# Nanobody design against a Streptosporangiaceae HD subdomain metal-dependent phosphohydrolase

Target sequence: MARAGSSDCSTIETSQDVPGRTLEVPQGPAFIVNRMGQAEWARELARTILEEPLPRRWAHSQGVAAKAESLVPILGEEADLLIAAAWLHDIGYAPDLVDTGFHPLDGARYLRDVVEADGRLCRLVAHHTCAVNEARNRDLFDALTSEFGQERPELVEALTYCDMTTGPDGVPLDVTERLAEIHSRYGPEHLVSRSITASTPYILSAVRTVQAALEQSQTA

Starting nanobody, numbered sequentially like the target: QVQLQESGGGLVQAGGSLRLSCAASGIISSKNLLAWYRQTPGKQRERIAIIFGPEFALYVDSVKGRFTISRDDAKNTMYLQMNSLIPEDTAVYYCNLRETKRSKYRFFWGRGTQVTVSS

In silico complex, binder last:
């Protein structure tokens, strides 16, 4: 059975991250978060990268992280990873990190190659909000998918929910208002708008799935 | 180009402490990531600690709770406080500075300092 073309962001079958950087970085064991989970250091890293050069992106990241915190009841131990990804998902916009101009890839590469962060976190940032559809429109699909696998569907859906129910200034928005805001900001012919159009079936499905899970957790 | 110079290595008894210093020839800014690595003969260089900004540090499990990385940007220096040393900590220790400019990532290395922990 063929998969829906506009929802391809859930169909990537790469099992592991693939190193493909030109930087010479010695291999070693993954860093262990100190006495705290990933969310706390991720917040401070995001602040260091975004607060001064991109205060609006910093505000947005705070809102997405706050939304991710509301998902603790349905994610349990996985919530820490989601919250870390929420803080860091847009770091690729920072001027010092821009390489391809495609922030999911640029941010994930920084986390992998410079921070040497956990691979699961890198994968969540790389693929946030159906990034593969925008990657196609930028001729970066092969780079993205060969370097970063998809994380667990539940976490990818959760991050999509958090991002797409949070406005550009960090204020909660309904997903339909958020979609309208993106299209208004970029215009219908911009590659971002075209990418969001292709991603909308997945985005709406992810939001519905997370909302249903939250409702069930409240009645249980 | 940034040049890095380690100091503070030497011979120490098990259970003892050492403090390594790493002086940089250029200005260290809050945007630089600073790290310590170590290498034992016949093994690949191991990353053991990294610090972001003024106080957020990550450690590998084998040194967590015993080693502390810190930085003093006013002095262009980073440190590694090593406590409760064990013979397995014997290695050459390297400081590392990670610079990001316009998505270009550069790693600068010190020459290394020997730490030997005797039983």
């Amino acid at each position: 059975m063929a998969r829906a073309g506009s929802s391809d962001c859930s169909t990537i079958e790469t099992s592991q991250d693939v190193p493909g950087r030109t930087l010479e970085v010695p291999q070693g064991p993954a860093f262990i978060v100190n006495r705290m989970g990933q969310a706390e250091w991720a917040r401070e890293l995001a602040r260091t990268i975004l607060e001064e050069p991109l205060p609006r992106r910093w505000a947005h990241s705070q809102g997405v992280a706050a939304k991710a915190e509301s998902l603790v009841p349905i994610l349990g131990e996985e919530a820490d990873l989601l919250i870390a990804a929420a803080w860091l998902h847009d770091i690729g916009y920072a001027p010092d990190l821009v390489d391809t101009g495609f922030h999911p890839l640029d941010g994930a590469r920084y986390l992998r190659d410079v921070v040497e962060a956990d691979g699961r976190l890198c994968r969540l940032v790389a693929h946030h909000t159906c990034a593969v559809n925008e990657a196609r429109n930028r001729d970066l699909f092969d780079a993205l998918t060969s370097e970063f696998g998809q994380e667990r569907p539940e976490l990818v859906e959760a991050l999509t929910y958090c991002d797409m129910t949070t406005g550009p200034d960090g204020v909660p928005l309904d997903v339909t208002e958020r979609l309208a805001e993106i299209h208004s900001r970029y215009g219908p012919e911009h590659l971002v708008s075209r990418s969001i159009t292709a991603s909308t079936p997945y985005i709406l499905s992810a939001v519905r799935t997370v909302q249903a899970a939250l409702e069930q957790s409240q009645t249980a | 180009q940034v040049q890095l110079q380690e100091s503070g290595g030497g011979l120490v008894q098990a259970g003892g402490s050492l403090r390594l210093s790493c002086a940089a020839s250029g200005i260290i800014s809050s945007k630089n990531l600073l790290a310590w690595y170590r290498q034992t003969p016949g093994k690949q260089r191991e990353r053991i600690a990294i610090i972001f900004g003024p106080e957020f540090a990550l450690y590998v499990d084998s040194v967590k709770g015993r080693f502390t990385i810190s930085r003093d940007d006013a002095k262009n220096t980073m440190y590694l406080q090593m406590n409760s040393l064990i013979p397995e900590d014997t290695a050459v220790y390297y400081c590392n500075l990670r610079e990001t400019k316009r998505s270009k990532y550069r790693f600068f290395w010190g020459r290394g300092t020997q730490v030997t922990v005797s039983s």

All structures and binding changes here are a computational model's predictions, not experimental observations.

## Y59V+F107L

This candidate is much less likely to bind than the starting design, by the model. Originally, binder Y59 in CDR2 only grazes target N34, and binder F107 in CDR3 grazes target D113. With both rings replaced by smaller aliphatic groups, the nanobody has no reliable placement. Such light contacts don't explain the loss, and the starting design remains the baseline.

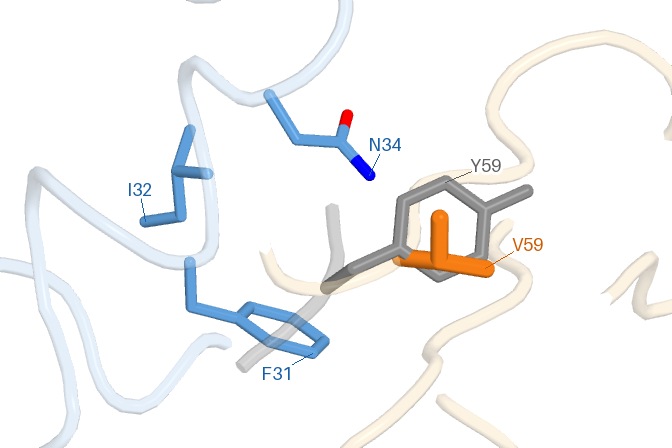
Y59V near target F31, I32 and N34, with the old side chain gray, the new one orange and target residues blue. Each close-up shows one of several predicted models, with close polar atoms joined by dashes; the text counts only contacts that most of the models share.

## Y105H

Y105H is predicted to strengthen binding and becomes the baseline. This CDR3 position rests against V114 on a target helix, whether it holds tyrosine or histidine. The smaller, more polar ring may fit there more comfortably, but the unchanged contact doesn't reveal the reason.

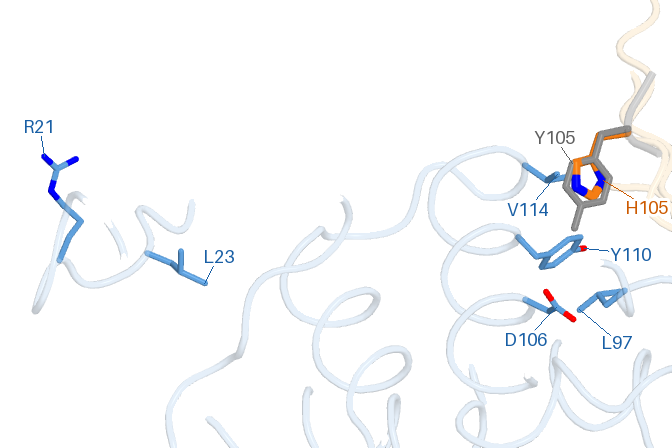
Y105H with target L97, D106, Y110 and V114.

## K31F+L58G+T100D

The calculation strongly disfavors this candidate, so the baseline stays. Before the change, binder K31 in CDR1 lies against target T48 and forms a salt bridge with target E52. Binder L58 in CDR2 meets target W41, and binder T100 in CDR3 meets target Y110.

The replacements remove a positive charge, strip away a hydrophobic side chain and put an acid where an aromatic ring is close by. Any of these could hurt, and no dependable pose emerges to separate them.

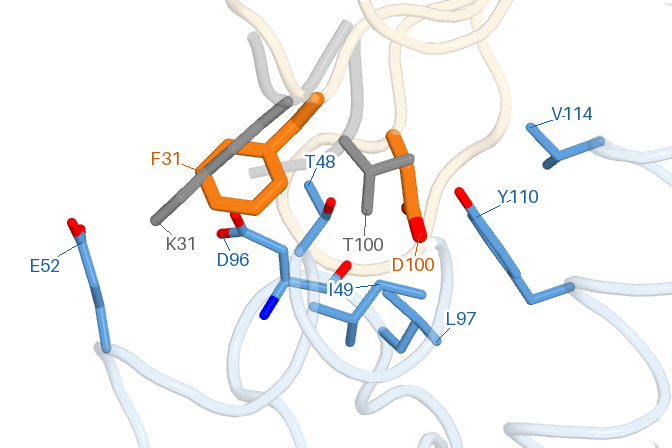
T100D and K31F with target T48, E52, L97 and Y110.

## F52I+S103G

Predicted binding is stronger, and both replacements enter the baseline. In CDR2, binder I52 keeps the phenylalanine's packing against target W41, E44 and L45, but not T48.

In CDR3, binder S103 sits against target D99 and hydrogen bonds to the backbone of target D96 and V98. G103 gives up D99 and pairs with both D96 and V98 through its own backbone. Binder R102's bond to D96 also becomes backbone to backbone, while binder T100 gains target L97 and binder H105 gains target Y110. Glycine's flexibility plausibly lets the loop settle closer, though neither replacement is tested alone.

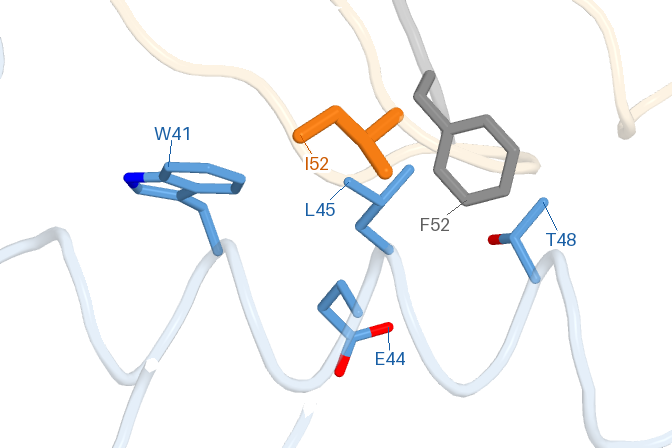
F52I with target W41, E44, L45 and T48.

## F107R

F107R is predicted to be strongly deleterious and is dropped. In the current baseline, binder F107 packs against target V114. Arginine trades that for a hydrogen bond to the target D113 backbone and a salt bridge with target E116.

Those sound attractive, but exposed polar interactions compete with water, and a flexible side chain pays to be held still. The likely reading is that they cannot make up for a ring covering the valine.

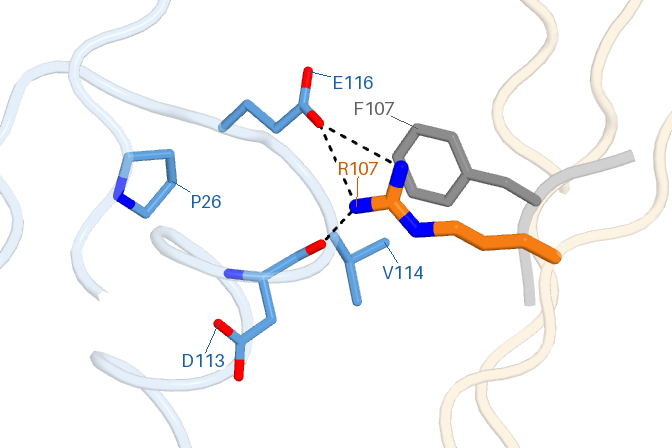
F107R with target D113, V114 and E116.

## R102S

This replacement is predicted to be neutral, leaving the baseline as it is. Arginine and serine at binder position 102 both hydrogen bond to target D96 through the main chain. That bond needs no particular side chain, which probably explains why the positive charge is dispensable.

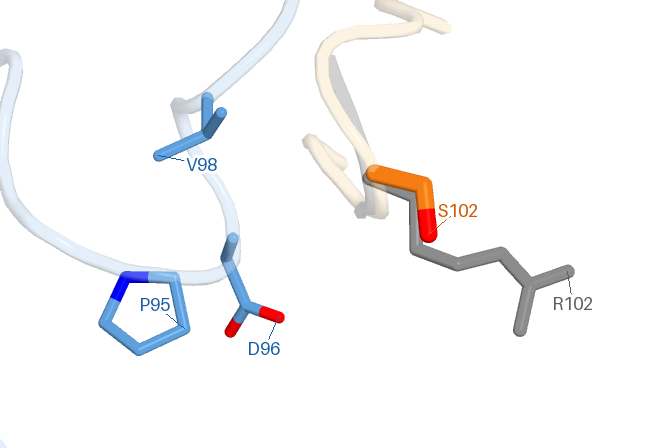
R102S with target P95, D96 and V98.

## K31R+I52Q+T100D+R106A

Predicted binding is far weaker, and none of these is kept. The baseline has binder K31 paired with target E52, binder I52 against target W41, E44 and L45, and binder T100 against target L97 and Y110. Binder R106 in CDR3 has no consistent partner.

The model cannot place the candidate with confidence. K31R preserves the charge, so the more natural suspects are glutamine and aspartate, which bring polar groups to largely hydrophobic spots. T100D has now appeared twice in a large predicted loss, but never alone.

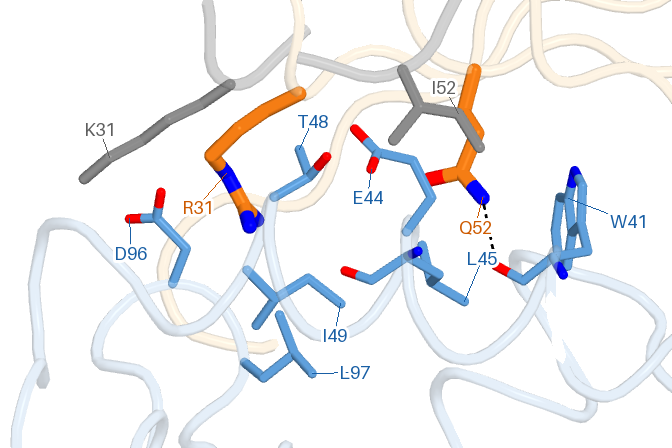
I52Q and K31R with target W41, E44, L45 and T48.

## S30H+K31T+R98A+R102S

The calculation favors this candidate, making it the new baseline. In CDR1, binder H30 brushes target T48, as serine does, and also target E52. Binder T31 gives up lysine's salt bridge to E52 and packs against T48 instead.

In CDR3, binder R98 packs against target V114, hydrogen bonds to its backbone and forms a salt bridge with target E116. A98 retains only a faint touch on V114. Binder framework residues Y37 and R47 also lose their polar links to E116, while binder S102 keeps the backbone bond to target D96.

The gain can't be assigned to one replacement, and R102S alone is predicted to be neutral. Still, these salt bridges appear unnecessary, perhaps because pairing the charges barely repays removing their water.

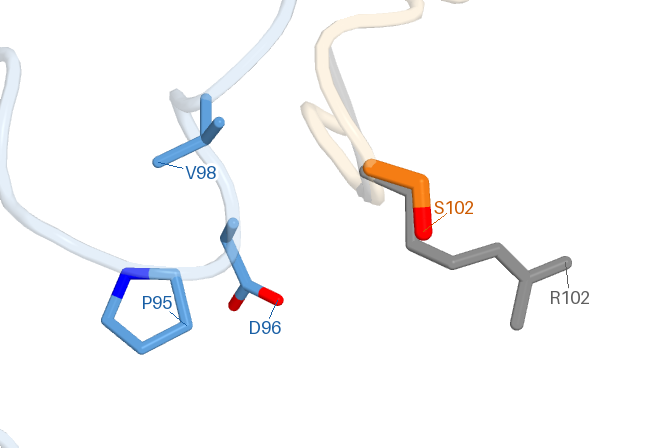
R102S, one of this candidate's replacements, with target P95, D96 and V98.

## E55D

E55D leaves predicted binding about the same and is not adopted. Neither acid at this CDR2 position holds a lasting contact with the target, so shortening the side chain presumably has little to disturb.

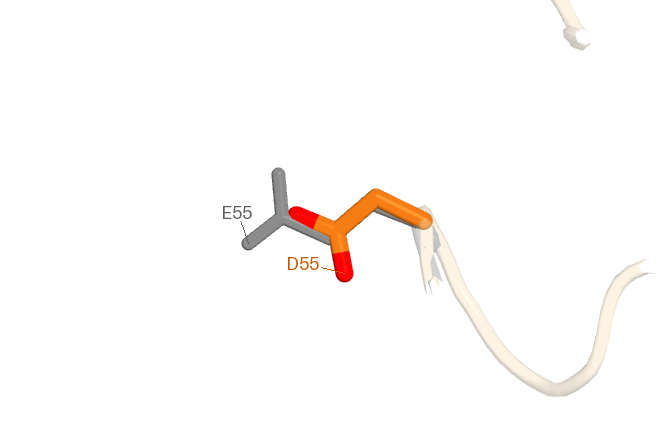
E55D, with no target residue close enough to draw.

## L33M+S102Y

This pair is predicted to weaken binding, so the baseline holds. In CDR1, binder L33 packs against target V115, whereas methionine meets V114 instead. Binder Y102 keeps serine's backbone bond to target D96, and its ring finds no new partner.

Binder R47 gains contacts with the target V114 backbone and E116, but binder T31 loses target T48 and binder I52 loses target E44. This suggests a small shift away from the helix carrying E44 and T48.

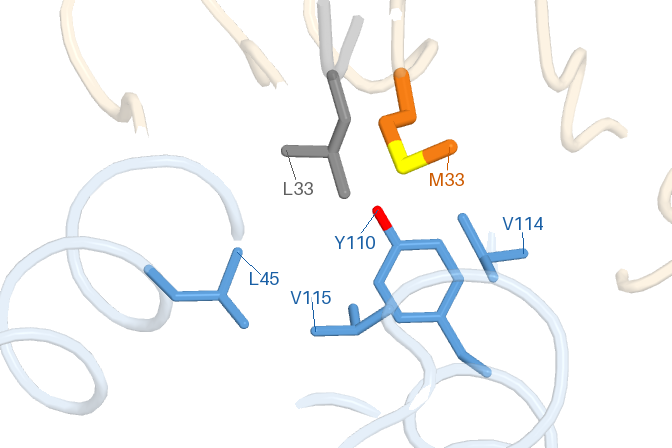
L33M with target L45, Y110, V114 and V115.

## I52F+P54D+A57G

By the model, this candidate is more likely to bind, and all three CDR2 replacements carry forward. Restoring binder F52 keeps target W41 and L45 and exchanges E44 for V115, so the ring spans hydrophobic residues from separate helices. Binder D54 lightly touches target R47, a complementary charge, where proline has no stable contact. Binder position 57 has no steady partner as either alanine or glycine.

Position 52 has now changed in both directions within favored candidates. Either hydrophobic residue seems workable, and the accompanying replacements may matter as much.

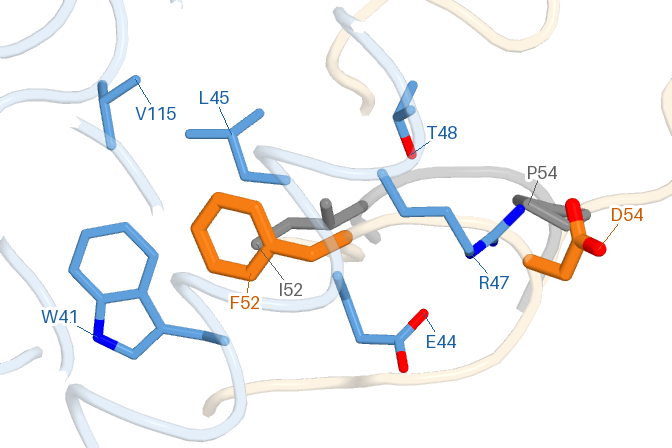
I52F and P54D with target W41, L45, R47 and V115.

## I50L+G53Y+D54E

Predicted binding is weaker with these CDR2 replacements, which are set aside. Binder I50 packs against F31 in a target loop, while leucine only skims target V115. Binder Y53 turns glycine's light touch on target R47 and T48 into real packing, but binder E54 loses aspartate's contact with that arginine.

Binder F52 also moves from target V115 to E44, binder L33 gains target V114, and binder T31 loses target T48. The added tyrosine contact apparently fails to offset the packing lost elsewhere.

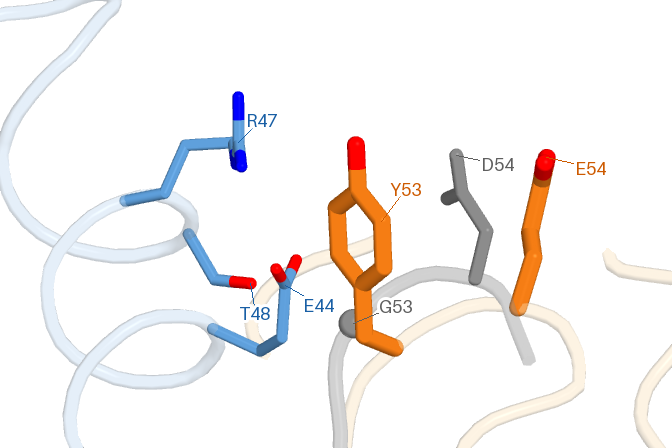
G53Y and D54E with target E44, R47 and T48.

## I50A+F107W

This candidate is disfavored by the calculation, and the baseline is unchanged. Binder A50 no longer reaches target F31, while binder W107 still covers target V114 as phenylalanine does. Binder L33 slips from target V115 to V114, binder R47 gains target E116, and binder E55 ends up near the like charge of target E44.

Lost hydrophobic packing and charge repulsion are plausible causes, although the bulkier tryptophan may contribute.

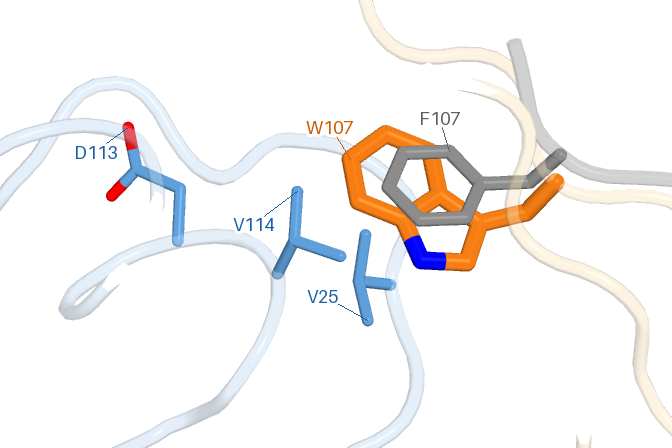
F107W with target V25, D113 and V114.

## I50L+F52Y+D54E+T100I

These replacements are predicted to weaken binding sharply and are discarded. Again binder L50 loses target F31 and binder E54 loses target R47. Binder Y52 hydrogen bonds to the target W41 backbone and packs against E44 and L45, but gives up phenylalanine's packing against W41 and V115. The hydroxyl may be pulling the ring out of its hydrophobic seat.

Binder I100 adds target D96 to threonine's L97 and Y110, binder L33 gains target V114, and binder R47 regains its salt bridge with target E116. Meanwhile, binder T31, H105 and F107 lose target T48, Y110 and V114, respectively, so the disruption reaches well beyond the replaced residues.

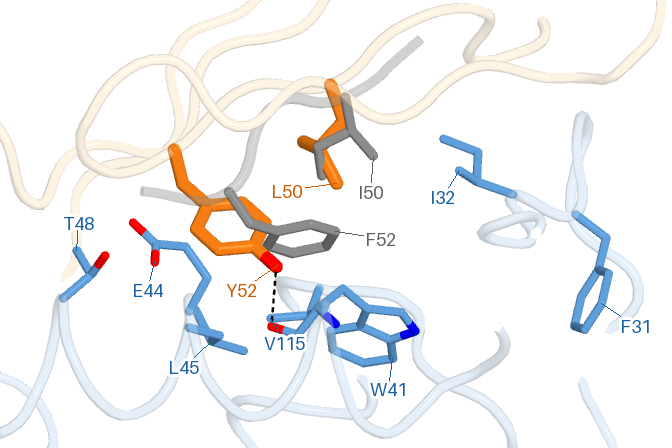
F52Y and I50L with target F31, W41, E44, L45 and V115.

## G53Y+T100H+S102Y+F107Y

The model rates this candidate much less likely to bind, and the baseline stands. Beforehand, binder G53 skirts target R47 and T48, binder T100 meets target L97 and Y110, binder S102 bonds to the target D96 backbone, and binder F107 covers target V114. Every replacement adds bulk, so crowding is conceivable, but without a trustworthy pose the cause stays open.

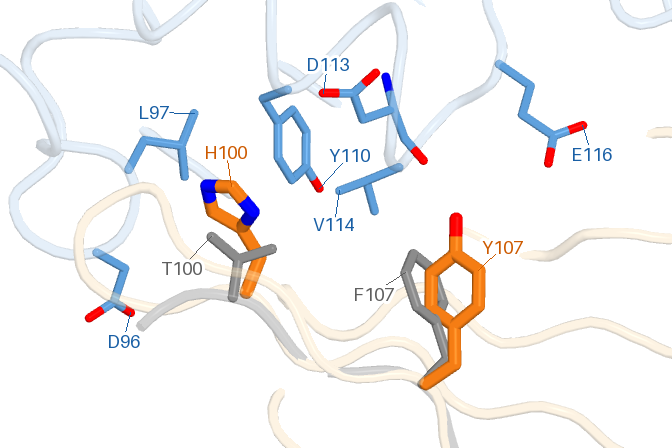
T100H and F107Y laid onto the baseline's pose, with target D96, L97, Y110 and V114.

## The final design

The best design overall comes from I52F+P54D+A57G: QVQLQESGGGLVQAGGSLRLSCAASGIISHTNLLAWYRQTPGKQRERIAIIFGDEFGLYVDSVKGRFTISRDDAKNTMYLQMNSLIPEDTAVYYCNLAETKSGKHRFFWGRGTQVTVSS

Relative to the start, it carries S30H+K31T+P54D+A57G+R98A+R102S+S103G+Y105H. Its predicted binding is much stronger, and the model is confident in its interface.

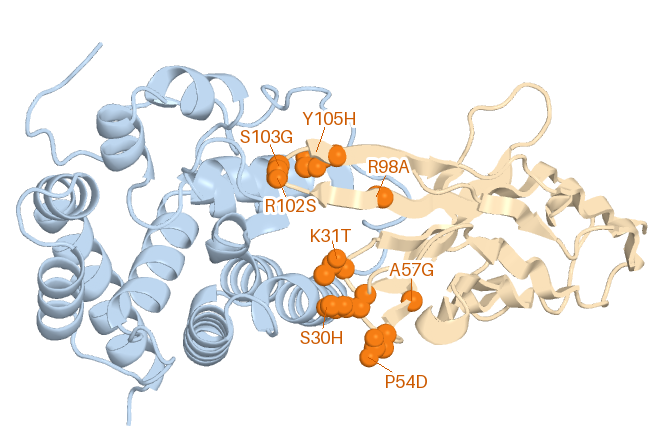
The final complex, with the target pale blue, the binder pale orange and side chains that differ from the start as orange spheres.

## What this target wants from a binder

The predictions favor hydrophobic coverage of target F31, W41, L45 and V115, supplied by binder L33, I50, F52, F56 and L58. Position 52 suits phenylalanine or isoleucine. Around the edges, binder T31 meets target T48, while framework R47 contacts target F31 and the V115 backbone, and framework D61 meets target V33.

In CDR3, they favor compact T100 against target L97 and Y110, H105 against Y110 and V114, and F107 over V114. Binder S102 and G103 pair with the target backbone at D96, and G103 also at V98, so small side chains suffice there.

The clearest thing to avoid is trading the F107 ring for arginine to reach target E116. Salt bridges to target E116 and E52 appear dispensable. Candidates that replace binder I50 or T100, put glutamine or tyrosine at 52, or put tyrosine at 53 or 102 are all disfavored too, though only in combinations, so those warnings are less certain.